A binder to this site on phosphoribosylanthranilate isomerase from Cytophagales had to cover a chemically mixed surface. Nonpolar side chains on the strands lay beside proline-containing loops and helices bearing charged groups. Burying such a surface sheds water from greasy atoms, which is favorable, but also from polar ones, which is costly unless they find new partners.

The target sequence was: MVRGINNLSDARYCAGMGADSLTFRLDPAFADYLTPEAVQELSGWVAGVQLIGEFDTLPMEEINTLVQKCGLHAVLLHRRRPADELAQLTVPALKLTPWVQDMMPEDVDLRFREQAPHYLGFVLATPPSPLPNAAELLRLTEQARTYPVWLGAGFSPDNLRGFVEKVRPAGIVLQGGDEIKPGLRDFDEMEAVFEQLEEE

The binder, a nanobody, started as: QWQLVESGGGLVQAGGSLRLSCTASGFLVSRATMGWYRQTAGNEREWVALISTGGVISYADSVKGRFTISRDNAKNTVYLQMNSLKPEDTAVYYCTAYGVGPRGEFFRYWGQGTPVTVSS

Predicted structure:
Amino acid sequence: MVRGINNLSDARYCAGMGADSLTFRLDPAFADYLTPEAVQELSGWVAGVQLIGEFDTLPMEEINTLVQKCGLHAVLLHRRRPADELAQLTVPALKLTPWVQDMMPEDVDLRFREQAPHYLGFVLATPPSPLPNAAELLRLTEQARTYPVWLGAGFSPDNLRGFVEKVRPAGIVLQGGDEIKPGLRDFDEMEAVFEQLEEE
Amino acid sequence: QWQLVESGGGLVQAGGSLRLSCTASGFLVSRATMGWYRQTAGNEREWVALISTGGVISYADSVKGRFTISRDNAKNTVYLQMNSLKPEDTAVYYCTAYGVGPRGEFFRYWGQGTPVTVSS
Repeated sequence: MVRGINNLSDARYCAGMGADSLTFRLDPAFADYLTPEAVQELSGWVAGVQLIGEFDTLPMEEINTLVQKCGLHAVLLHRRRPADELAQLTVPALKLTPWVQDMMPEDVDLRFREQAPHYLGFVLATPPSPLPNAAELLRLTEQARTYPVWLGAGFSPDNLRGFVEKVRPAGIVLQGGDEIKPGLRDFDEMEAVFEQLEEE
Repeated sequence: QWQLVESGGGLVQAGGSLRLSCTASGFLVSRATMGWYRQTAGNEREWVALISTGGVISYADSVKGRFTISRDNAKNTVYLQMNSLKPEDTAVYYCTAYGVGPRGEFFRYWGQGTPVTVSS
């Protein structure tokens, strides 16, 4: 999963490198909001990837309209929604979940348990610290056994294979957007991650 | 291709019981979140019961203690046991499934619905 795609060149690059899904910030509440027309144009030029719309406060009726207009395969919701609203969606919902650094393990499990039946799975927000400690990594491993979880931290190109084999997340998350612009270093690091995934 | 087939709906008197079944084909119920929703005429669809891939169950408050969701992986089937039925339970009941396929594809499927009528 590559989050926050905002231009055609980056969308095609990530799709060509073997990304399974791309996300687009389709809610006007986002600072880097991308218009539906821009996403619709992008969707016409990529193949073999799942398209995910990211939403915050937008009403569910408008989300459904954009799902159809942009050909979205899923939505990533930043806010918790009532189950009756989620029932209106024509595609699966993922939940962006806050990093739970200072919570007791039983409180983390309760949070996921209360939400689990209503969402396809969870995307963990970027942690406030750069890397999870040993206790956080164990907690992530336990949660990933029970729930579909996408992770954007705790790995590098050098340890990715061992991380995936140990934690077994539903997927990994790479950050897109302005940082994916043609810049040799960012593409080199992303390419190294894709090469490790290809070997698995 | 996927399919969800509901059965077990019908007419029942208040205080009675029904068991709804939902048989899946084209995917494994053990690898999806399965559930039941219902819809009355002129209203939005409401959730009734869900069971996650990890076996976590959630019920709507209106059915807690009366309805039980279960999953039989060997028959690729999900059940809704509805006891102590009330006229307010009258609706079309929909089976739903959502998950991630073996190639990472997201899916959400709905059955055709099975009508349940609870007479007073």

Residues are numbered sequentially along each chain, not by an antibody scheme. The structures and binding effects described here may be plausible, but all were computed and none was measured.

The first variant, Gly99Tyr in CDR3, was predicted to bind more weakly than the starting design. The glycine had only grazed the target's Leu120, and with tyrosine the binder could not be placed reliably. A bulky ring may not have fitted, or the loop may have needed glycine's backbone freedom.

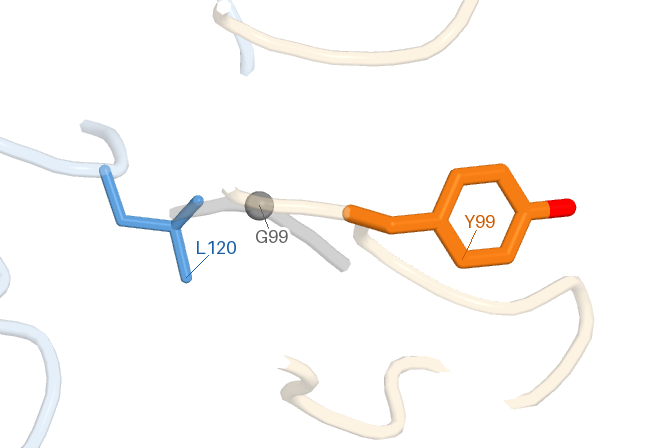
Gly99Tyr is shown near the target's Leu120, with the old residue in gray, the new in orange and the target in blue. These views use one predicted model apiece and draw its polar contacts as dashes; the text goes by what most predictions agree on, which may be fewer bonds.

Phe106Asn, also in CDR3, was predicted to be severely damaging. The phenylalanine had rested against the target's Gln50, Ile52, Ala74, Leu94, Leu120 and Trp150, while its backbone hydrogen-bonded to Gln50. No dependable binding mode emerged with asparagine, whose small polar amide was probably a poor match for this largely hydrophobic patch.

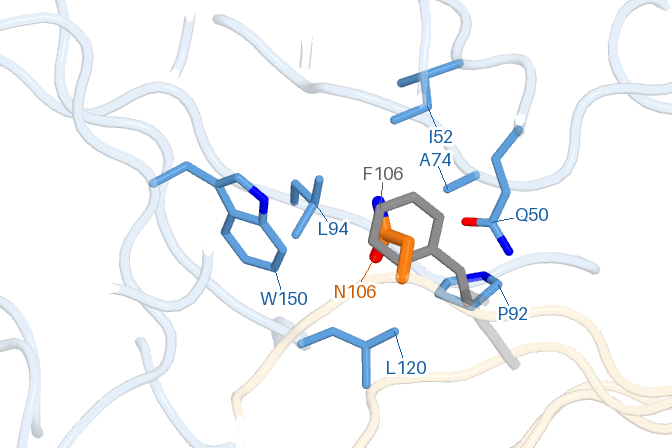
Phe106Asn is shown among target residues including Ile52, Leu94, Leu120 and Trp150.

With Leu50Ser in CDR2 and Arg108Thr in CDR3 together, computed binding went down. The leucine had lain against the target's Pro117 and the arginine against its Pro92. The shorter replacements may have left both prolines uncovered, but the modelled complex was too uncertain to show this or to separate the mutations.

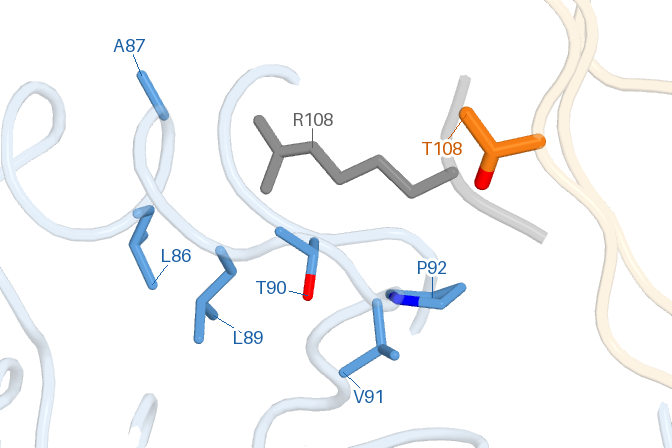
Arg108Thr is shown with the target's Leu86, Leu89, Pro92 and their neighbors.

Ser58Ala in CDR2 was predicted to be tolerated, with about the same binding. Alanine kept the serine's contact with the target's Pro117 but lost its hydrogen bond to His118. That bond was apparently worth little, as often happens when water can take a partner's place. The starting design remained the running best.

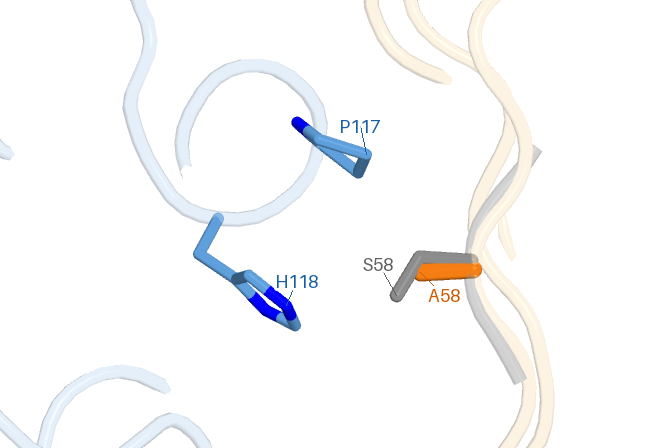
Ser58Ala is shown beside the target's Pro117 and His118.

Arg108Lys in CDR3 was predicted to stabilize the complex. Where arginine had simply leaned on the target's Pro92, lysine touched Val91 as well and hydrogen-bonded to the backbone of Leu86 and Leu89. The binder's Phe106 also gained contact with the target's His73. Since the charge was unchanged, the benefit probably came from how the compact ammonium group fitted among backbone carbonyls. This variant became the running best.

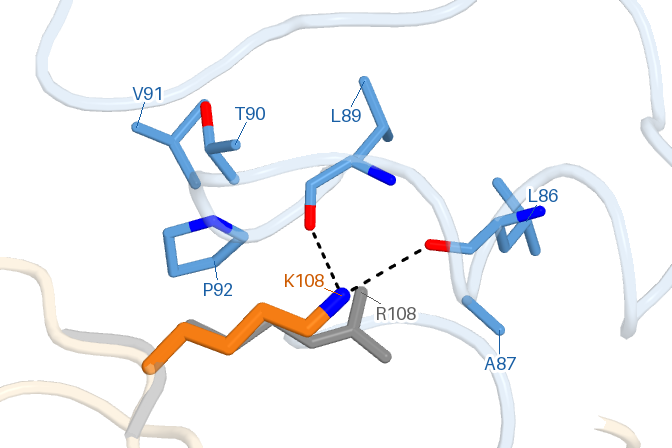
Arg108Lys is shown with the target's Leu86, Leu89, Val91 and Pro92.

Ser52Glu in CDR2 was predicted to bind far more weakly than that running best. Serine had made only glancing contact with the target's Pro117, and the glutamate variant had no trustworthy placement. A longer, charged side chain may have been crowded there, or stripped of water without a compensating partner.

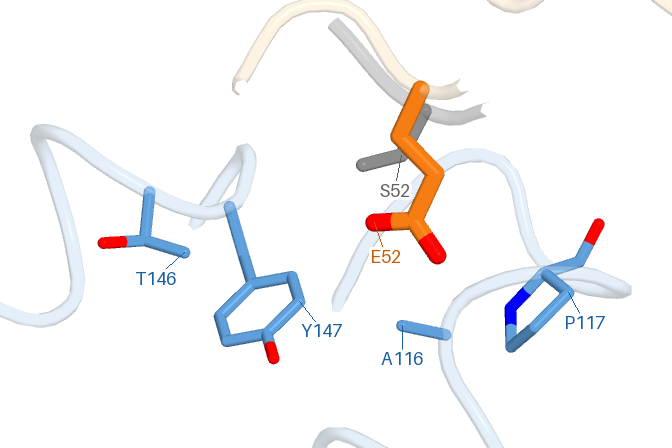
Ser52Glu is shown near the target's Ala116, Pro117, Thr146 and Tyr147.

The CDR3 pair Tyr98Lys and Val100Glu was predicted to destabilize the complex. Tyrosine had hydrogen-bonded to the backbone of the target's Pro117 and touched Leu120, while valine had covered Leu120 and Trp150. The binder now sat differently, with salt bridges from the lysine to the target's Asp107 and from the glutamate to its Arg80 and Arg111. These ion pairs apparently did not repay the loss of the original nonpolar fit.

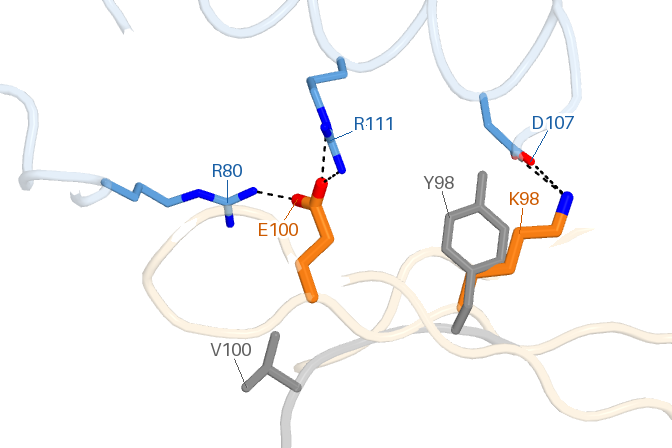
Tyr98Lys and Val100Glu are shown with the target's Arg80, Asp107 and Arg111, with the old binder overlaid on the new pose.

When Gly99Leu was combined with Phe107Tyr in CDR3, computed binding dropped sharply. The original residues had just brushed the target's Leu120 and Pro92, respectively, and the new complex could not be modelled with confidence. The result echoed the earlier replacement of Gly99, although the tyrosine's added hydroxyl could also have contributed.

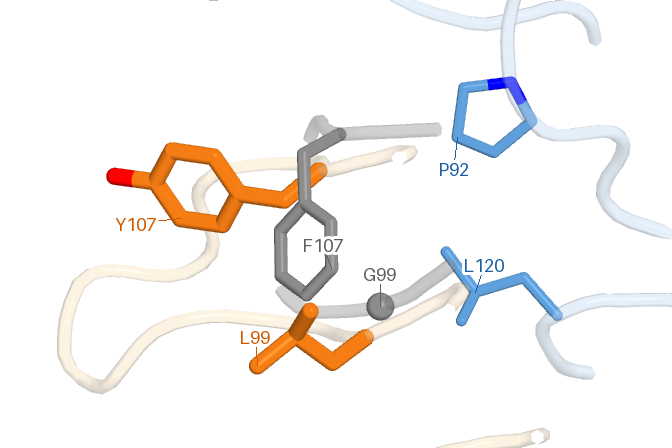
Gly99Leu and Phe107Tyr are shown near the target's Pro92 and Leu120.

Tyr98Met in CDR3 was predicted to bind much more tightly. Methionine gave up the hydrogen bond to the target's Pro117 backbone, kept the contact with Leu120 and added Pro92 and Tyr119. A flexible, nonpolar chain probably followed this surface better than a rigid ring, without the charge that lysine had brought. The running best now carried Tyr98Met and Arg108Lys.

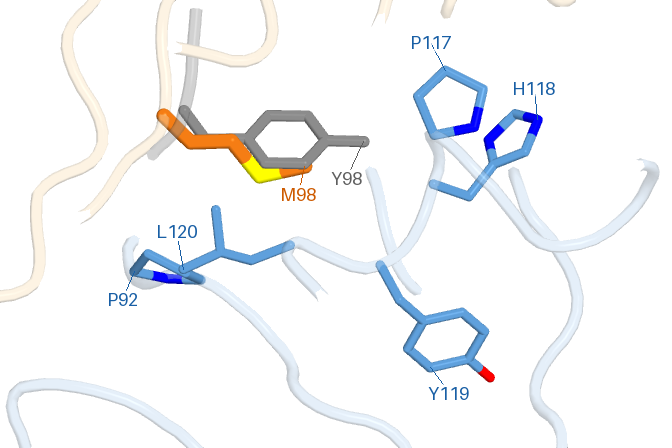
Tyr98Met is shown with the target's Pro92, Pro117, Tyr119 and Leu120.

Arg103Gln in CDR3 was predicted to be damaging. Arginine had been only marginally in touch with the target's Asp20, and glutamine made no lasting contact. The contacts explained little here, though a longer-range attraction to the aspartate may have been lost.

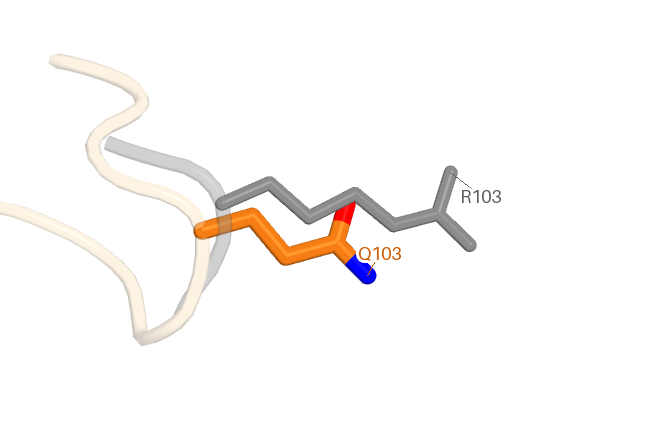
Arg103Gln is shown with no target residue close enough to draw.

With Phe106Pro in CDR3, computed binding went down. Proline still met the target's Gln50, His73, Ala74 and Pro92, but no longer reached Ile52, Leu94, Leu120 or Trp150, and the backbone hydrogen bond to Gln50 disappeared. The binder's Lys108 also lost contact with the target's Thr90. Nonpolar character alone seemed insufficient without the reach and backbone geometry of phenylalanine.

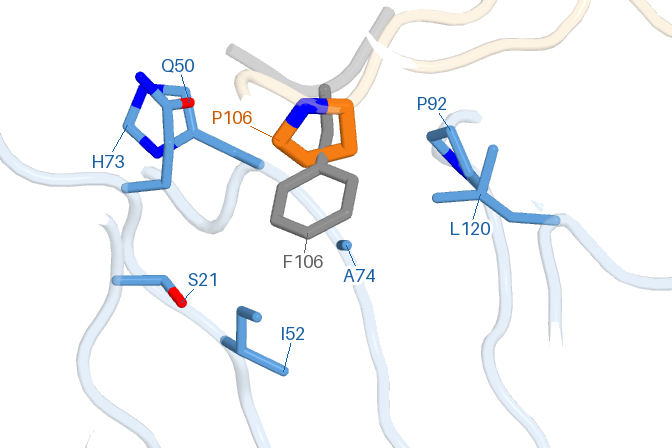
Phe106Pro is shown among target residues including Gln50, His73, Ala74 and Pro92.

A variant with Leu50Asn in CDR2 and Val100Ile in CDR3 was predicted to bind more weakly. Asparagine stayed on the target's Pro117 and hydrogen-bonded to its backbone but lost His118, while isoleucine kept valine's partners. Elsewhere, the binder's Glu44 and Arg45 parted from the target's Gln88, and Ser58 lost its hydrogen bond to the target's His118. The new bond apparently did not offset these losses, though neither mutation was tested alone.

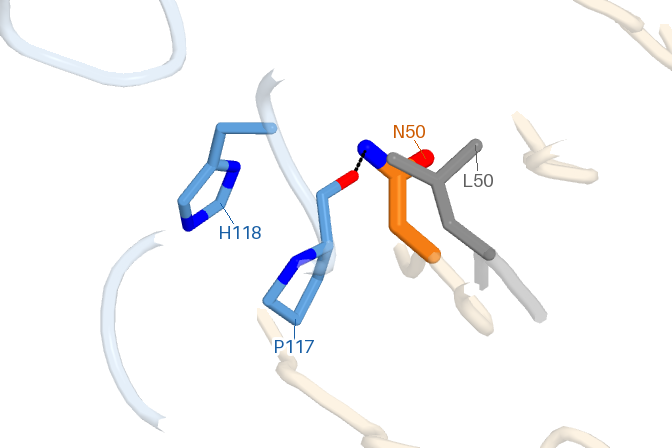
Leu50Asn is shown beside the target's Pro117 and His118.

Leu50Tyr left computed binding about the same. The ring lay on the target's Ala116 and Pro117, where leucine had covered Pro117 and His118. The binder's Ser52 and Val56 gained contacts with the target's Thr146, and its Trp47 with Pro117, but its Thr33 left Pro117 and its Glu44 and Arg45 left the target's Gln88. Gains and losses seemed to cancel, and leucine was retained.

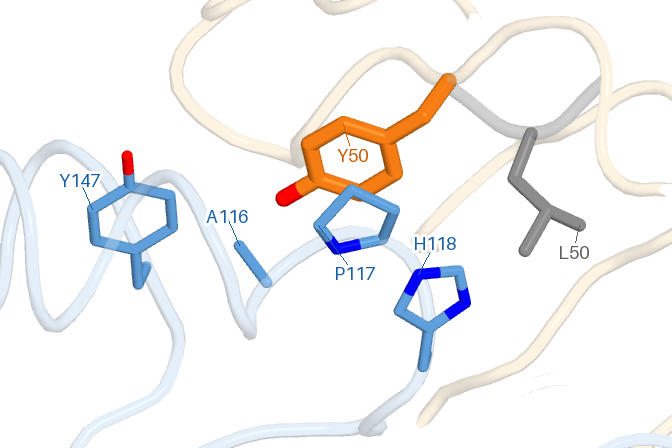
Leu50Tyr is shown with the target's Ala116, Pro117, His118 and Tyr147.

Val56Ala and Ser58Arg, both in CDR2, were together predicted to destabilize the complex. Alanine kept the target's Arg113 and exchanged Ala116 for Pro117. Arginine lay along the target's Pro117 and His118, hydrogen-bonding to the Glu114 backbone instead of His118. The binder's Val100 also lost the target's Leu120. Reduced nonpolar bulk, or a positive charge near the target's Arg113, could have been responsible.

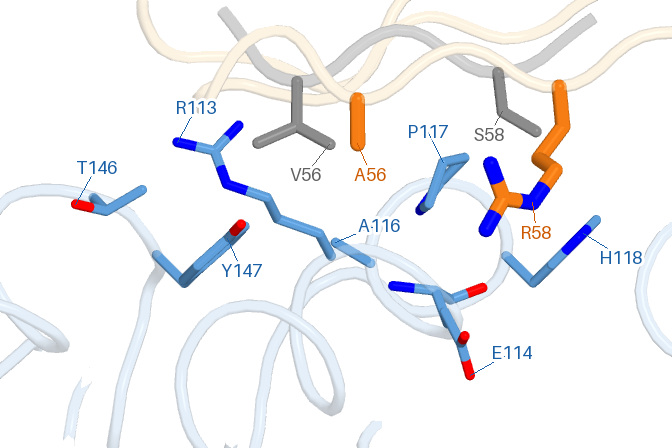
Val56Ala and Ser58Arg are shown with target residues including Arg113, Glu114, Pro117 and His118.

Gly54Asp in CDR2 was predicted to be neutral. Glycine had skimmed the target's Arg145 and Thr146, whereas aspartate settled against Thr146 and formed a salt bridge with Arg113. The cost of dehydrating the charges or restricting the loop may have balanced that attraction. The mutation was not carried forward.

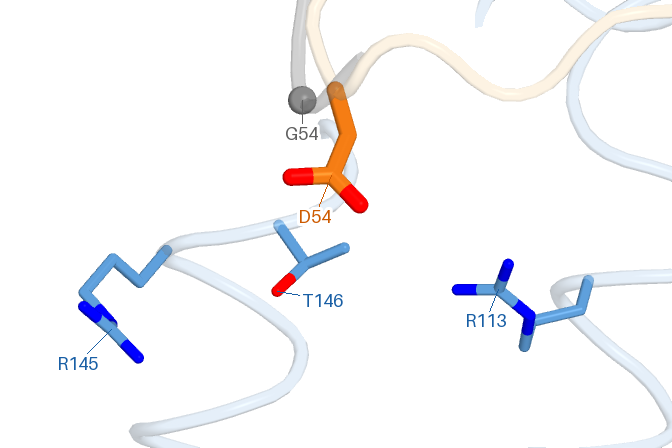
Gly54Asp is shown near the target's Arg113, Arg145 and Thr146.

Leu50Met in CDR2 with Glu105Tyr in CDR3 was predicted to be highly damaging. Methionine kept the target's Pro117 but lost His118, and tyrosine rested on Gln50, which glutamate had scarcely reached. The backbones of the binder's Trp47 and Gly104 gained hydrogen bonds to the target's Asp84 and Gln50, respectively. However, the binder's Glu44 and Arg45 released the target's Gln88, and its Ser58 no longer bonded to His118. These mixed changes did not clearly explain so large a drop.

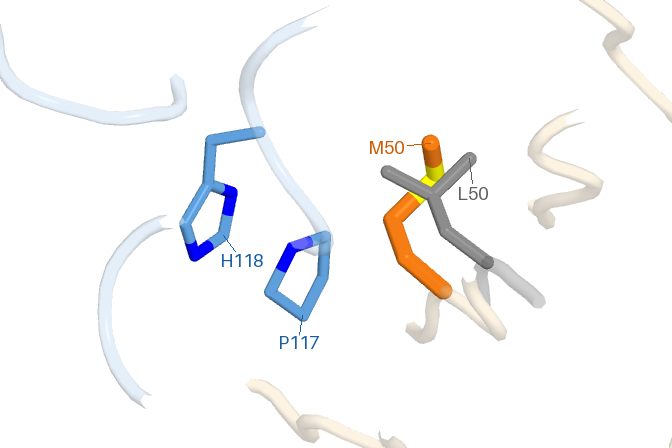
Leu50Met is shown beside the target's Pro117 and His118.

Thr33Val in CDR1 with Gly55Asp in CDR2 was predicted to be advantageous. Threonine had touched the target's Pro117, while valine met Leu120, which the binder's Val100 relinquished. Position 55 made no persistent contact before or after. The binder's Trp47 gained a hydrogen bond to the target's Asp84 and contact with Ala87, and its Ser52 reached the target's Ala116. Exchanging a hydroxyl for a methyl plausibly suited the nonpolar surroundings, but the aspartate could have acted indirectly. Both mutations were kept.

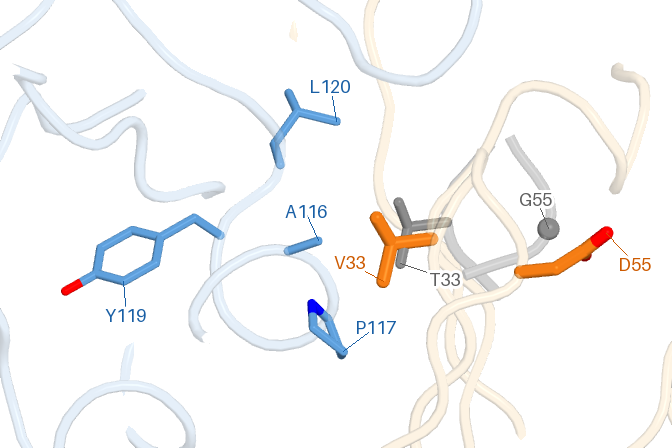
Thr33Val and Gly55Asp are shown with the target's Ala116, Pro117, Tyr119 and Leu120.

The best design overall combined Thr33Val, Gly55Asp, Tyr98Met and Arg108Lys. It was predicted to bind far more tightly than the start, with a confidently modelled interface.

Its sequence was: QWQLVESGGGLVQAGGSLRLSCTASGFLVSRAVMGWYRQTAGNEREWVALISTGDVISYADSVKGRFTISRDNAKNTVYLQMNSLKPEDTAVYYCTAMGVGPRGEFFKYWGQGTPVTVSS

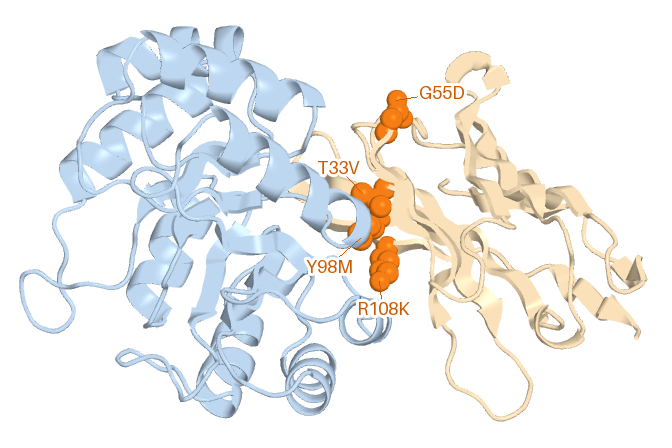
The final complex is shown with the target in pale blue, the binder in pale orange and the side chains that differ from the start as orange spheres.

Against this target, the predictions favored a hydrophobic center built from CDR3: a large aromatic at binder position 106 over the target's Ile52, Leu94, Leu120 and Trp150, and a flexible nonpolar methionine at 98 against its Pro92, Tyr119 and Leu120. They preferred lysine at 108, facing the target's loop backbone. Valines at 33 and 100 completed the nonpolar cover, though Val33 was tested only alongside Asp55. Leucine or tyrosine served at binder position 50 over the target's Pro117, and serine or alanine at 58.

The predictions argued against enlarging the binder's Gly99, putting glutamate at 52, shrinking Phe106, neutralizing Arg103 or charging positions 98 and 100 together. Extra hydrogen bonds and salt bridges did not reliably raise computed binding, and appeared to be a poor trade whenever they came at the cost of nonpolar fit.